The target is the sulfur carrier protein ThiS from Bacillales: MNIKVNEETMDVPADLKTIEDFRVHFNLAEKKAMIEHNEVALKPEEYEQTALAEGDQILVMRFVGGG

The starting binder is a nanobody (VHH) of 121 residues: QVQLVESGGGVVQPGRSLRLSCAASGFISSADEMGWYRQAPGKQRELVASILIRYGRTYYADSVKGRFTISRDNSKNTMYLQMNSLKPEDTAVYYCAKASFSIVTGSYVVWGQGTQVTVSS

Predicted starting complex, target first:
Amino acid sequence: MNIKVNEETMDVPADLKTIEDFRVHFNLAEKKAMIEHNEVALKPEEYEQTALAEGDQILVMRFVGGG
Amino acid sequence: QVQLVESGGGVVQPGRSLRLSCAASGFISSADEMGWYRQAPGKQRELVASILIRYGRTYYADSVKGRFTISRDNSKNTMYLQMNSLKPEDTAVYYCAKASFSIVTGSYVVWGQGTQVTVSS
């Protein structure tokens, strides 16, 4: 499955179904990271219910002030 | 990759102002956070100010709030730190930094070479 993460196109396992699956796959769950899915900023409670699909654009951003 | 080059440091008297510049060569992602750190002799490097590129969200250390302003000129790929009402305790090497995320390696920071700021009578 082809997606774009922080302006880089990449091929990820097709069995990643949700944004939470994406976060676990890349070990992002432990970080103070913000996620934007197709220009929509996600709240933590939305990660498991947001589908990941072919051609999606994801931005992963960190807070510097906390860490 | 991206290279960061600081300029604008110098020696000034207390109460004066300086403006630091950080020129970035290469691509800056909207997901990046850019910032200014400083390190005084014998001390740990500390975050002074930062800006999250996507939203323009800023952060300031308590010691500089109200005196320092971070800004960015999108057209010049350049970040600035306006430093007003400088005090002797602001004396340090100031570093520009870009905090980024890579799917392969995780989070990383690119550092500039540093520019010296000395506040002395």

The site on ThiS includes a hydrophobic patch formed by strand residues V5, M10 and V60 and helix residues F26 and L28, bordered by polar N6, E7 and E8. It continues across a strand surface carrying M34, E36, L59 and M61 to the tail, R62 to G65. Numbering is sequential along each chain and follows no antibody scheme. All structures and outcomes here are computed predictions, with no binding measurements behind them. Each trial modifies the reference, the best design so far, and is compared with it.

## Trial 1: Y55N+R57L

With Y55N+R57L in place, the binder is predicted to match the reference, which remains the starting design. In CDR2, Y55 lies against target M34 and M61 and hydrogen-bonds to target E36, whereas the shorter N55 makes no lasting contact. L57 rests on target F63 as R57 does. Either the tyrosine is dispensable here or the leucine offsets its loss.

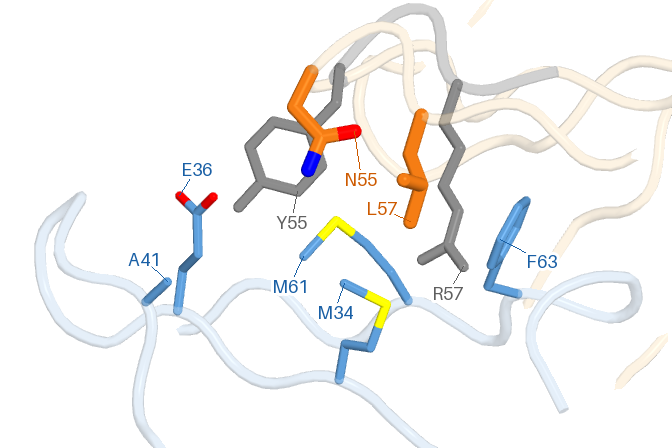
Y55N+R57L is shown with old side chains in gray, new ones in orange, and target M34, E36, A41, M61 and F63 in blue. These views use one predicted model apiece and draw its polar contacts as dashes; only those that persist from model to model count as bonds in the text.

## Trial 2: I103L

The I103L variant is expected to bind about as strongly as the reference and is not retained. In CDR3, I103 sits against target V5, M10, F22 and F26. Leucine keeps these partners and adds target L28, which suggests that the patch accepts either branching pattern. Elsewhere, binder S29 gains a hydrogen bond to target E7, while binder E33 loses its packing against target V64.

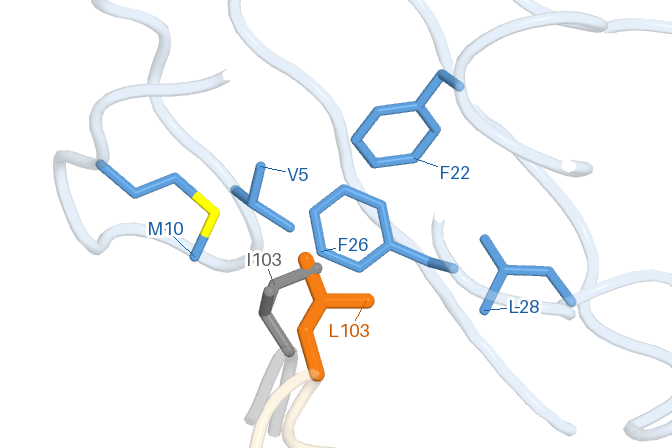
I103L is shown with target V5, M10, F22, F26 and L28.

## Trial 3: F27Y+F101S

After F27Y+F101S, the modelled binder holds the target more loosely than the reference does, and the pair is dropped. In the reference, F27 of CDR1 contacts target E7, and F101 of CDR3 covers target L28 and V60. The variant cannot be placed reliably on the target. A small polar serine would plausibly leave hydrophobic surface uncovered, but its effect cannot be separated from that of F27Y.

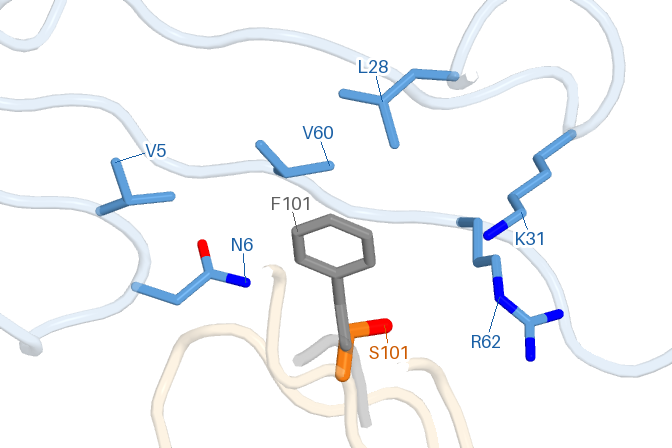
F101S is shown with target V5, N6, L28, K31, V60 and R62.

## Trial 4: S29T+A31S

With S29T+A31S in place, predicted binding is level with the reference. Both original CDR1 residues only graze the target, S29 at E7 and A31 around N6 and L59 to M61. T29 settles against target E7, and S31 against target N6. These modest enlargements at the polar border bring no evident benefit and are not kept.

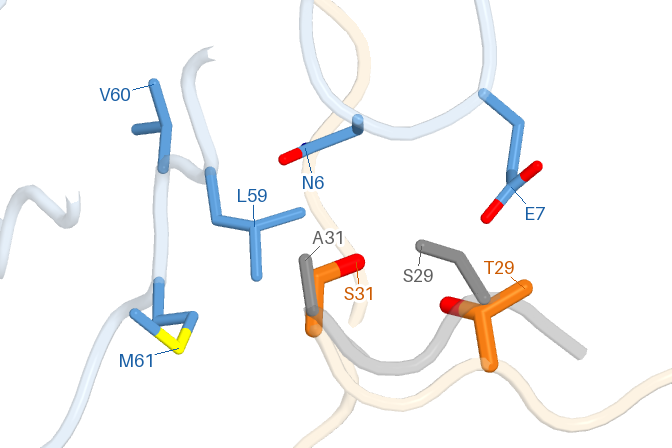
S29T+A31S is shown with target N6, E7, L59, V60 and M61.

## Trial 5: F101I

The F101I variant is predicted to bind about as strongly as the reference, so F101 stays. Isoleucine gives up target L28, keeps V60 and reaches M61 and R62, while its backbone hydrogen-bonds to target N6. Binder E33 loses its hydrogen bond to the backbone of target V64. The gains and losses seem to balance in this background.

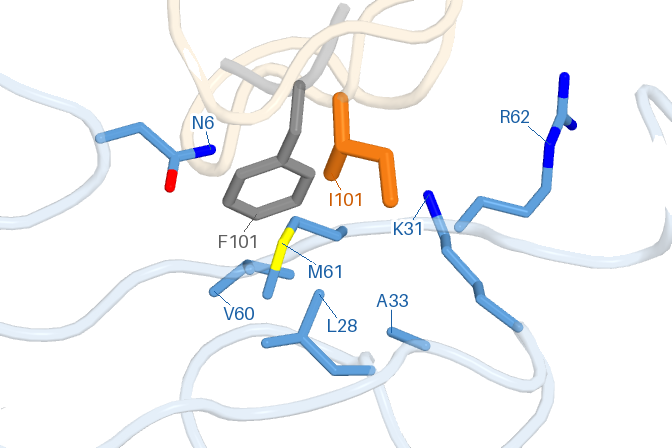
F101I is shown with target N6, L28, V60, M61 and R62 among the surrounding residues.

## Trial 6: F27H+S107Q

After F27H+S107Q, the binder is expected to hold the target about as tightly as the reference does. H27 replaces the phenylalanine's packing against target E7 with a hydrogen bond. In CDR3, S107 hydrogen-bonds to target R62, but the longer Q107 only brushes target R62 and V64. The polar contact gained may compensate for the one lost, and neither substitution is carried forward.

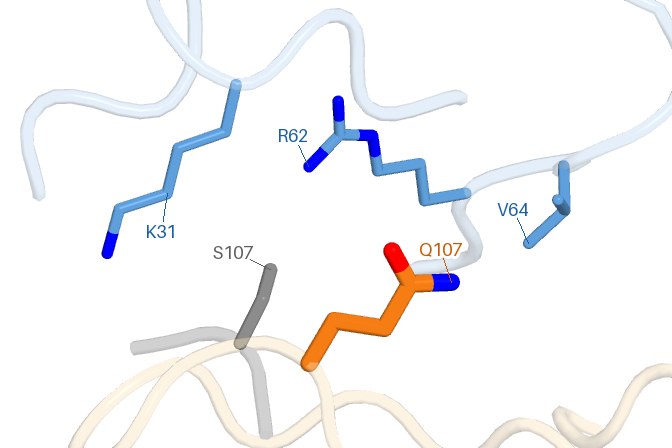
S107Q is shown with target K31, R62 and V64.

## Trial 7: R57I+I103V

With R57I+I103V in place, the binder is predicted to outbind the reference and takes its place. I57 keeps the contact with target F63, offering the aromatic ring a compact, uncharged partner. V103 retains target V5, M10 and F26, leaves F22 and picks up L28 and V60. Binder L52 loses contact with target M61. Both new side chains suit nonpolar surroundings, and the gain cannot be assigned to either alone.

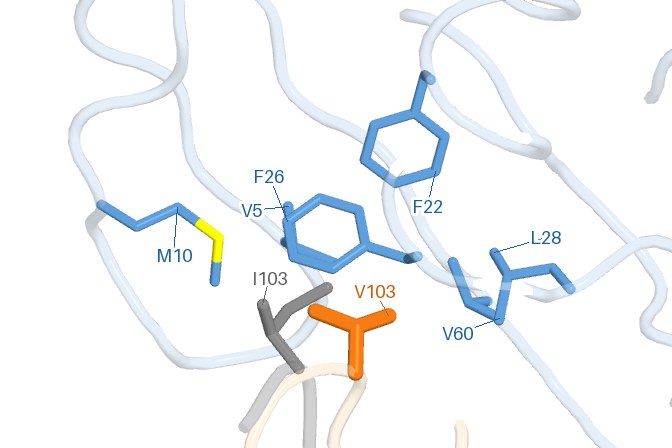
I103V is shown with target V5, M10, F22, F26, L28 and V60.

## Trial 8: Y55L+Y59T

The Y55L+Y59T variant is computed to bind far less strongly than the reference and is discarded. L55 lies against target M34 and M61 but cannot reproduce the tyrosine's hydrogen bond to target E36. Y59, also in CDR2, rests on target G65, while T59 finds no stable partner. Binder V103 also loses target V60. Since trial 1 tolerates losing the E36 bond, the penalty may come from position 59 or from removing both rings together.

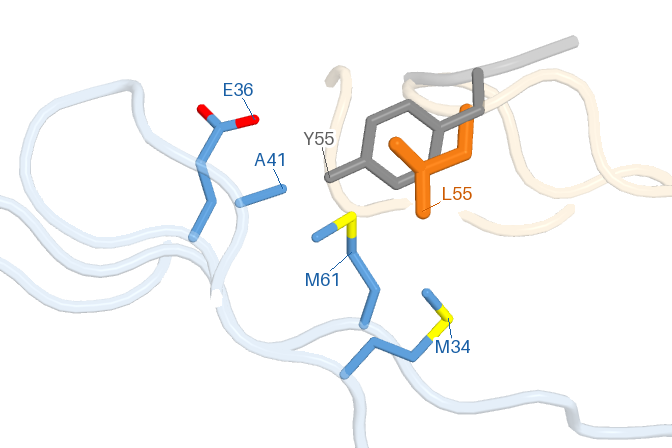
Y55L is shown with target M34, E36, A41 and M61.

## Trial 9: E33T

After E33T, the predicted hold on the target is looser than that of the reference, so E33 stays. This CDR1 glutamate lies along target F63 and V64 and hydrogen-bonds to the backbone of V64 and G65. Threonine still touches target V64 but bonds to the backbone of R62 instead. New contacts from binder L47, S50 and L52 do not make up the difference, suggesting that the longer glutamate secures the tail better.

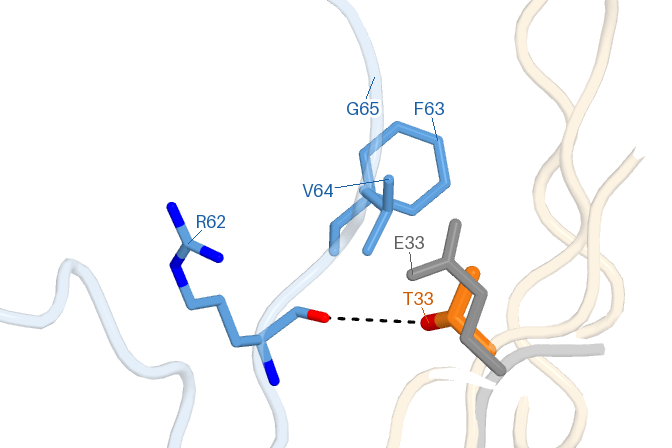
E33T is shown with target R62, F63, V64 and G65.

## Trial 10: R54Y+V103I

With R54Y+V103I in place, the binder is predicted to underperform the reference by a wide margin and is set aside. No dependable binding arrangement emerges. In the reference, R54 of CDR2 forms a salt bridge with target E36 and leans on target M61, while V103 occupies the hydrophobic patch. Isoleucine at 103 is accommodated in the starting design, so loss of the arginine is the likelier cause, although it is not tested alone.

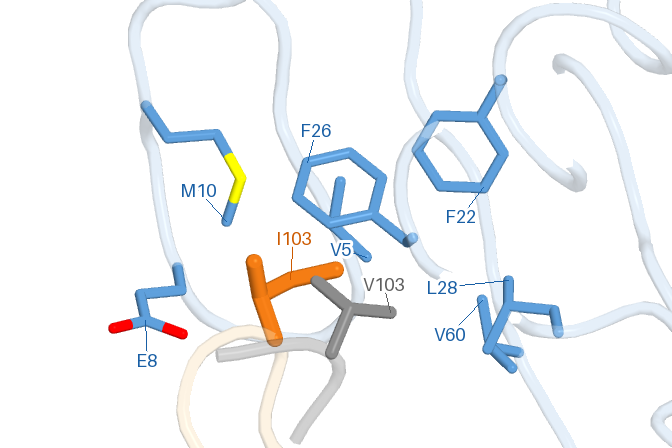
V103I is shown with target V5, E8, M10, F22, F26, L28 and V60.

## Trial 11: L52K+Y55E

The L52K+Y55E variant is expected to bind far less strongly than the reference and is not kept. Its position on the target is too uncertain to assign contacts. In the reference, L52 of CDR2 touches target M34 and F63, and Y55 engages target E36 and M61. Lysine would bring charge onto a nonpolar surface, and glutamate could repel target E36. Either or both may account for the decline.

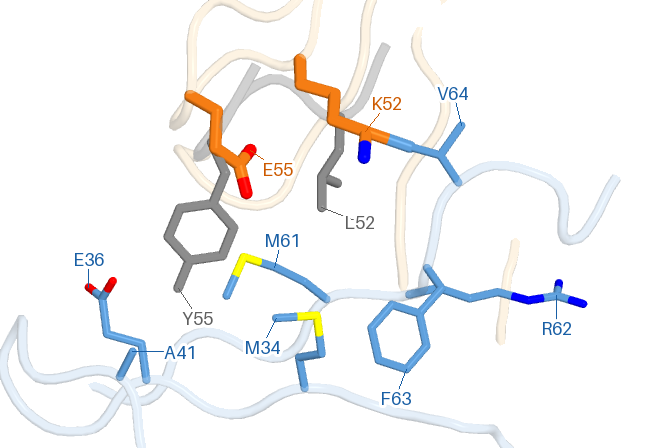
L52K+Y55E is shown with target M34, E36, A41 and M61 to V64.

## Trial 12: A99I

After A99I, the modelled binder holds the target more tightly than the reference does, and it becomes the new reference. A99, at the base of CDR3, has no persistent target contact, whereas isoleucine just reaches target V64. The larger hydrophobic side chain may fill space beside the tail or support the loop, but so light a contact does not fully explain the gain.

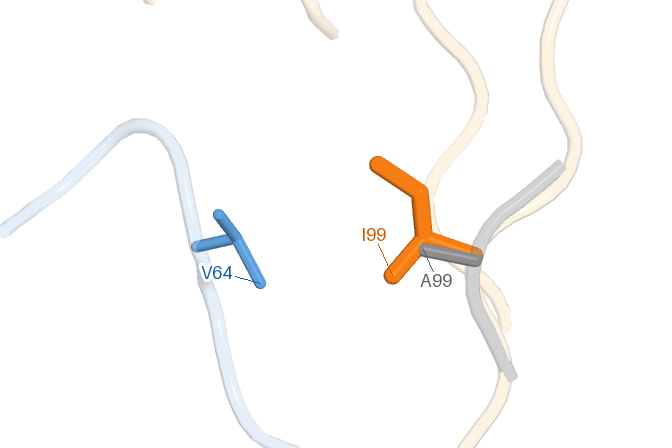
A99I is shown with target V64.

## Trial 13: F27E+V103K

With F27E+V103K in place, predicted binding falls far below the reference, and the pair is rejected. E27 loses the phenylalanine's contact with target E7, possibly through charge repulsion, and binder S29 also disengages from E7. K103 forms a salt bridge with target E8 and keeps M10 and F26, but gives up V5, L28 and V60. The new ion pair apparently cannot repay the combined losses.

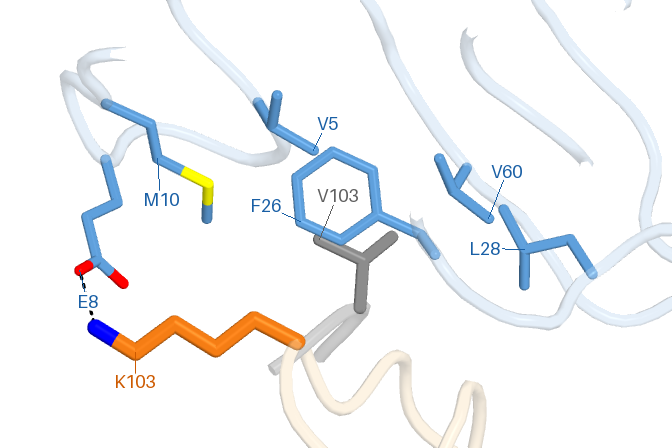
V103K is shown with target V5, E8, M10, F26, L28 and V60.

## Trial 14: V103L

The V103L variant is computed to bind about as strongly as the reference, so V103 stays. Leucine touches the same target residues as valine: V5, M10, F26, L28 and V60. Among the shifts elsewhere, binder I99 settles onto target V64, and binder S102 loses a hydrogen bond to target E8. As in trial 2, the patch seems to discriminate little between branched aliphatic side chains.

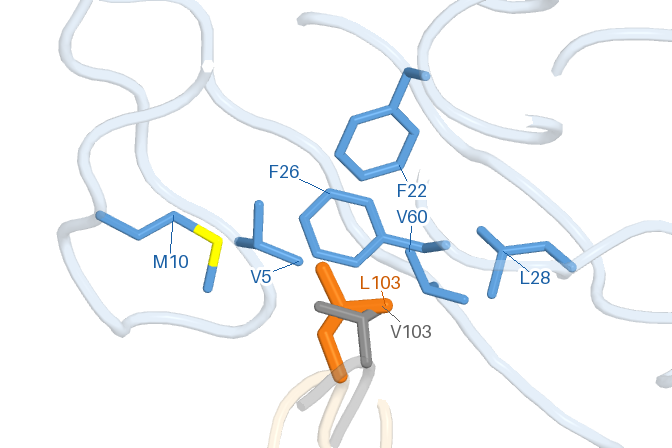
V103L is shown with target V5, M10, F22, F26, L28 and V60.

## Trial 15: I51F+L52Y

After I51F+L52Y, the binder is predicted to hold the target more loosely than the reference does, and neither substitution is kept. I51 skims target F63, while F51 has no consistent contact. Y52 keeps the leucine's contact with target F63 but trades M34 for M61. Binder E33 no longer packs against target F63 and V64, which suggests that the added aromatic bulk in CDR2 disturbs the seating of the tail.

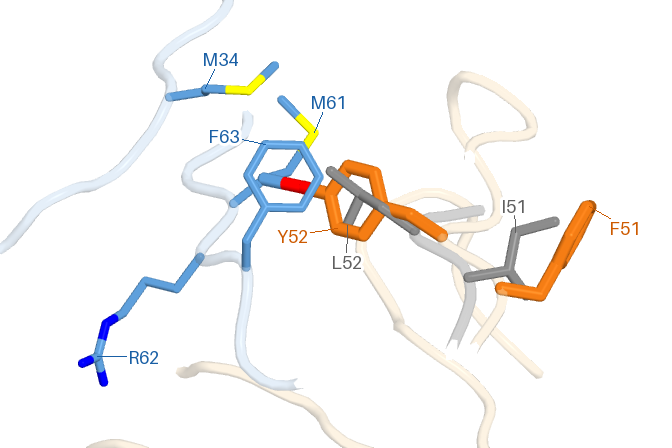
I51F+L52Y is shown with target M34, M61, R62 and F63.

## Trial 16: L52G+V104L

With L52G+V104L in place, the binder is expected to outbind the reference, and both substitutions are carried forward. Glycine gives up target M34 and only grazes F63. In CDR3, L104 rests against target M10, which valine scarcely reaches. Binder Y55 now covers target M34, and binder L47 and I99 close on target V64, although binder E33 loses part of its hold on the tail. Extra room at 52, longer reach at 104, or both could explain the gain.

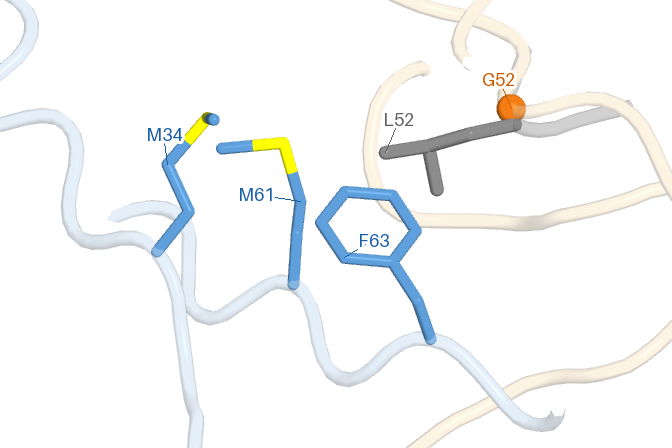
L52G is shown with target M34, M61 and F63.

## Trial 17: F101I

The F101I variant is predicted to bind far less strongly than the reference and is discarded. Isoleucine preserves the backbone hydrogen bond to target N6 and the contacts with V60 and R62, but exchanges L28 for M61. Binder S29 detaches from target E7, while binder E33 rearranges and gains a salt bridge with target R62. The same substitution is neutral in trial 5, where L28 is also lost, so that contact alone cannot explain the penalty. The cost appears to depend on the substitutions accumulated since.

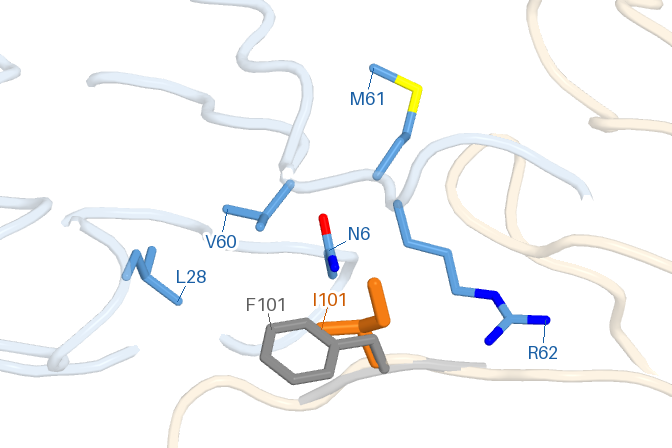
F101I is shown with target N6, L28, V60, M61 and R62.

## Final design

The best design carries L52G+R57I+A99I+I103V+V104L: QVQLVESGGGVVQPGRSLRLSCAASGFISSADEMGWYRQAPGKQRELVASIGIRYGITYYADSVKGRFTISRDNSKNTMYLQMNSLKPEDTAVYYCAKISFSVLTGSYVVWGQGTQVTVSS

Its predicted binding is far better than that of the starting design, and its interface is modelled with moderate confidence.

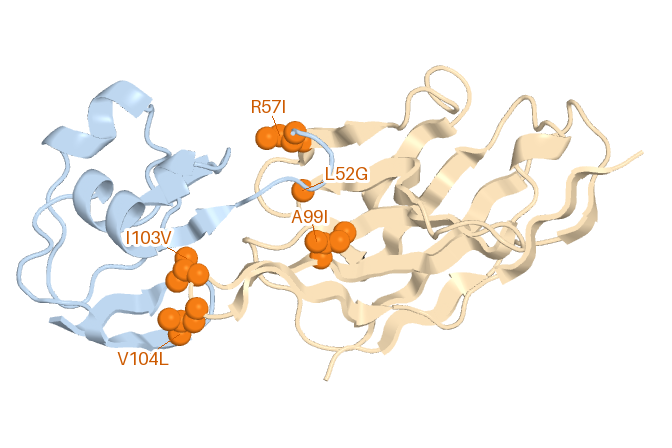
The final complex is shown with the target in pale blue, the binder in pale orange, and side chains that differ from the start as orange spheres.

## What ThiS wants from a binder

At the hydrophobic patch, the predictions favor nonpolar CDR3 side chains. These are phenylalanine at 101 over target L28 and V60, and a branched aliphatic residue at 103 against target V5, M10 and F26. Leucine at 104, reaching target M10, is favored together with glycine at 52.

On the strand surface, the preferred designs pair binder R54 and Y55 with target E36 and M61, although one variant tolerates the loss of Y55. Along the tail, single substitutions support glutamate at 33 for backbone hydrogen bonding and isoleucine at 99 beside target V64. Binder I57 on target F63 and binder Y59 on target G65 have support only from paired changes. The border at target N6 and E7 accepts modest variation at binder positions 27, 29 and 31.

The predictions disfavor shortening E33 to threonine and, in the final background, replacing F101 with isoleucine. They also disfavor combinations that put charge on nonpolar surfaces at 52 or 103, place glutamate near target E7 or E36, crowd 51 and 52 with aromatic rings, or remove R54 or the Y55 and Y59 pair.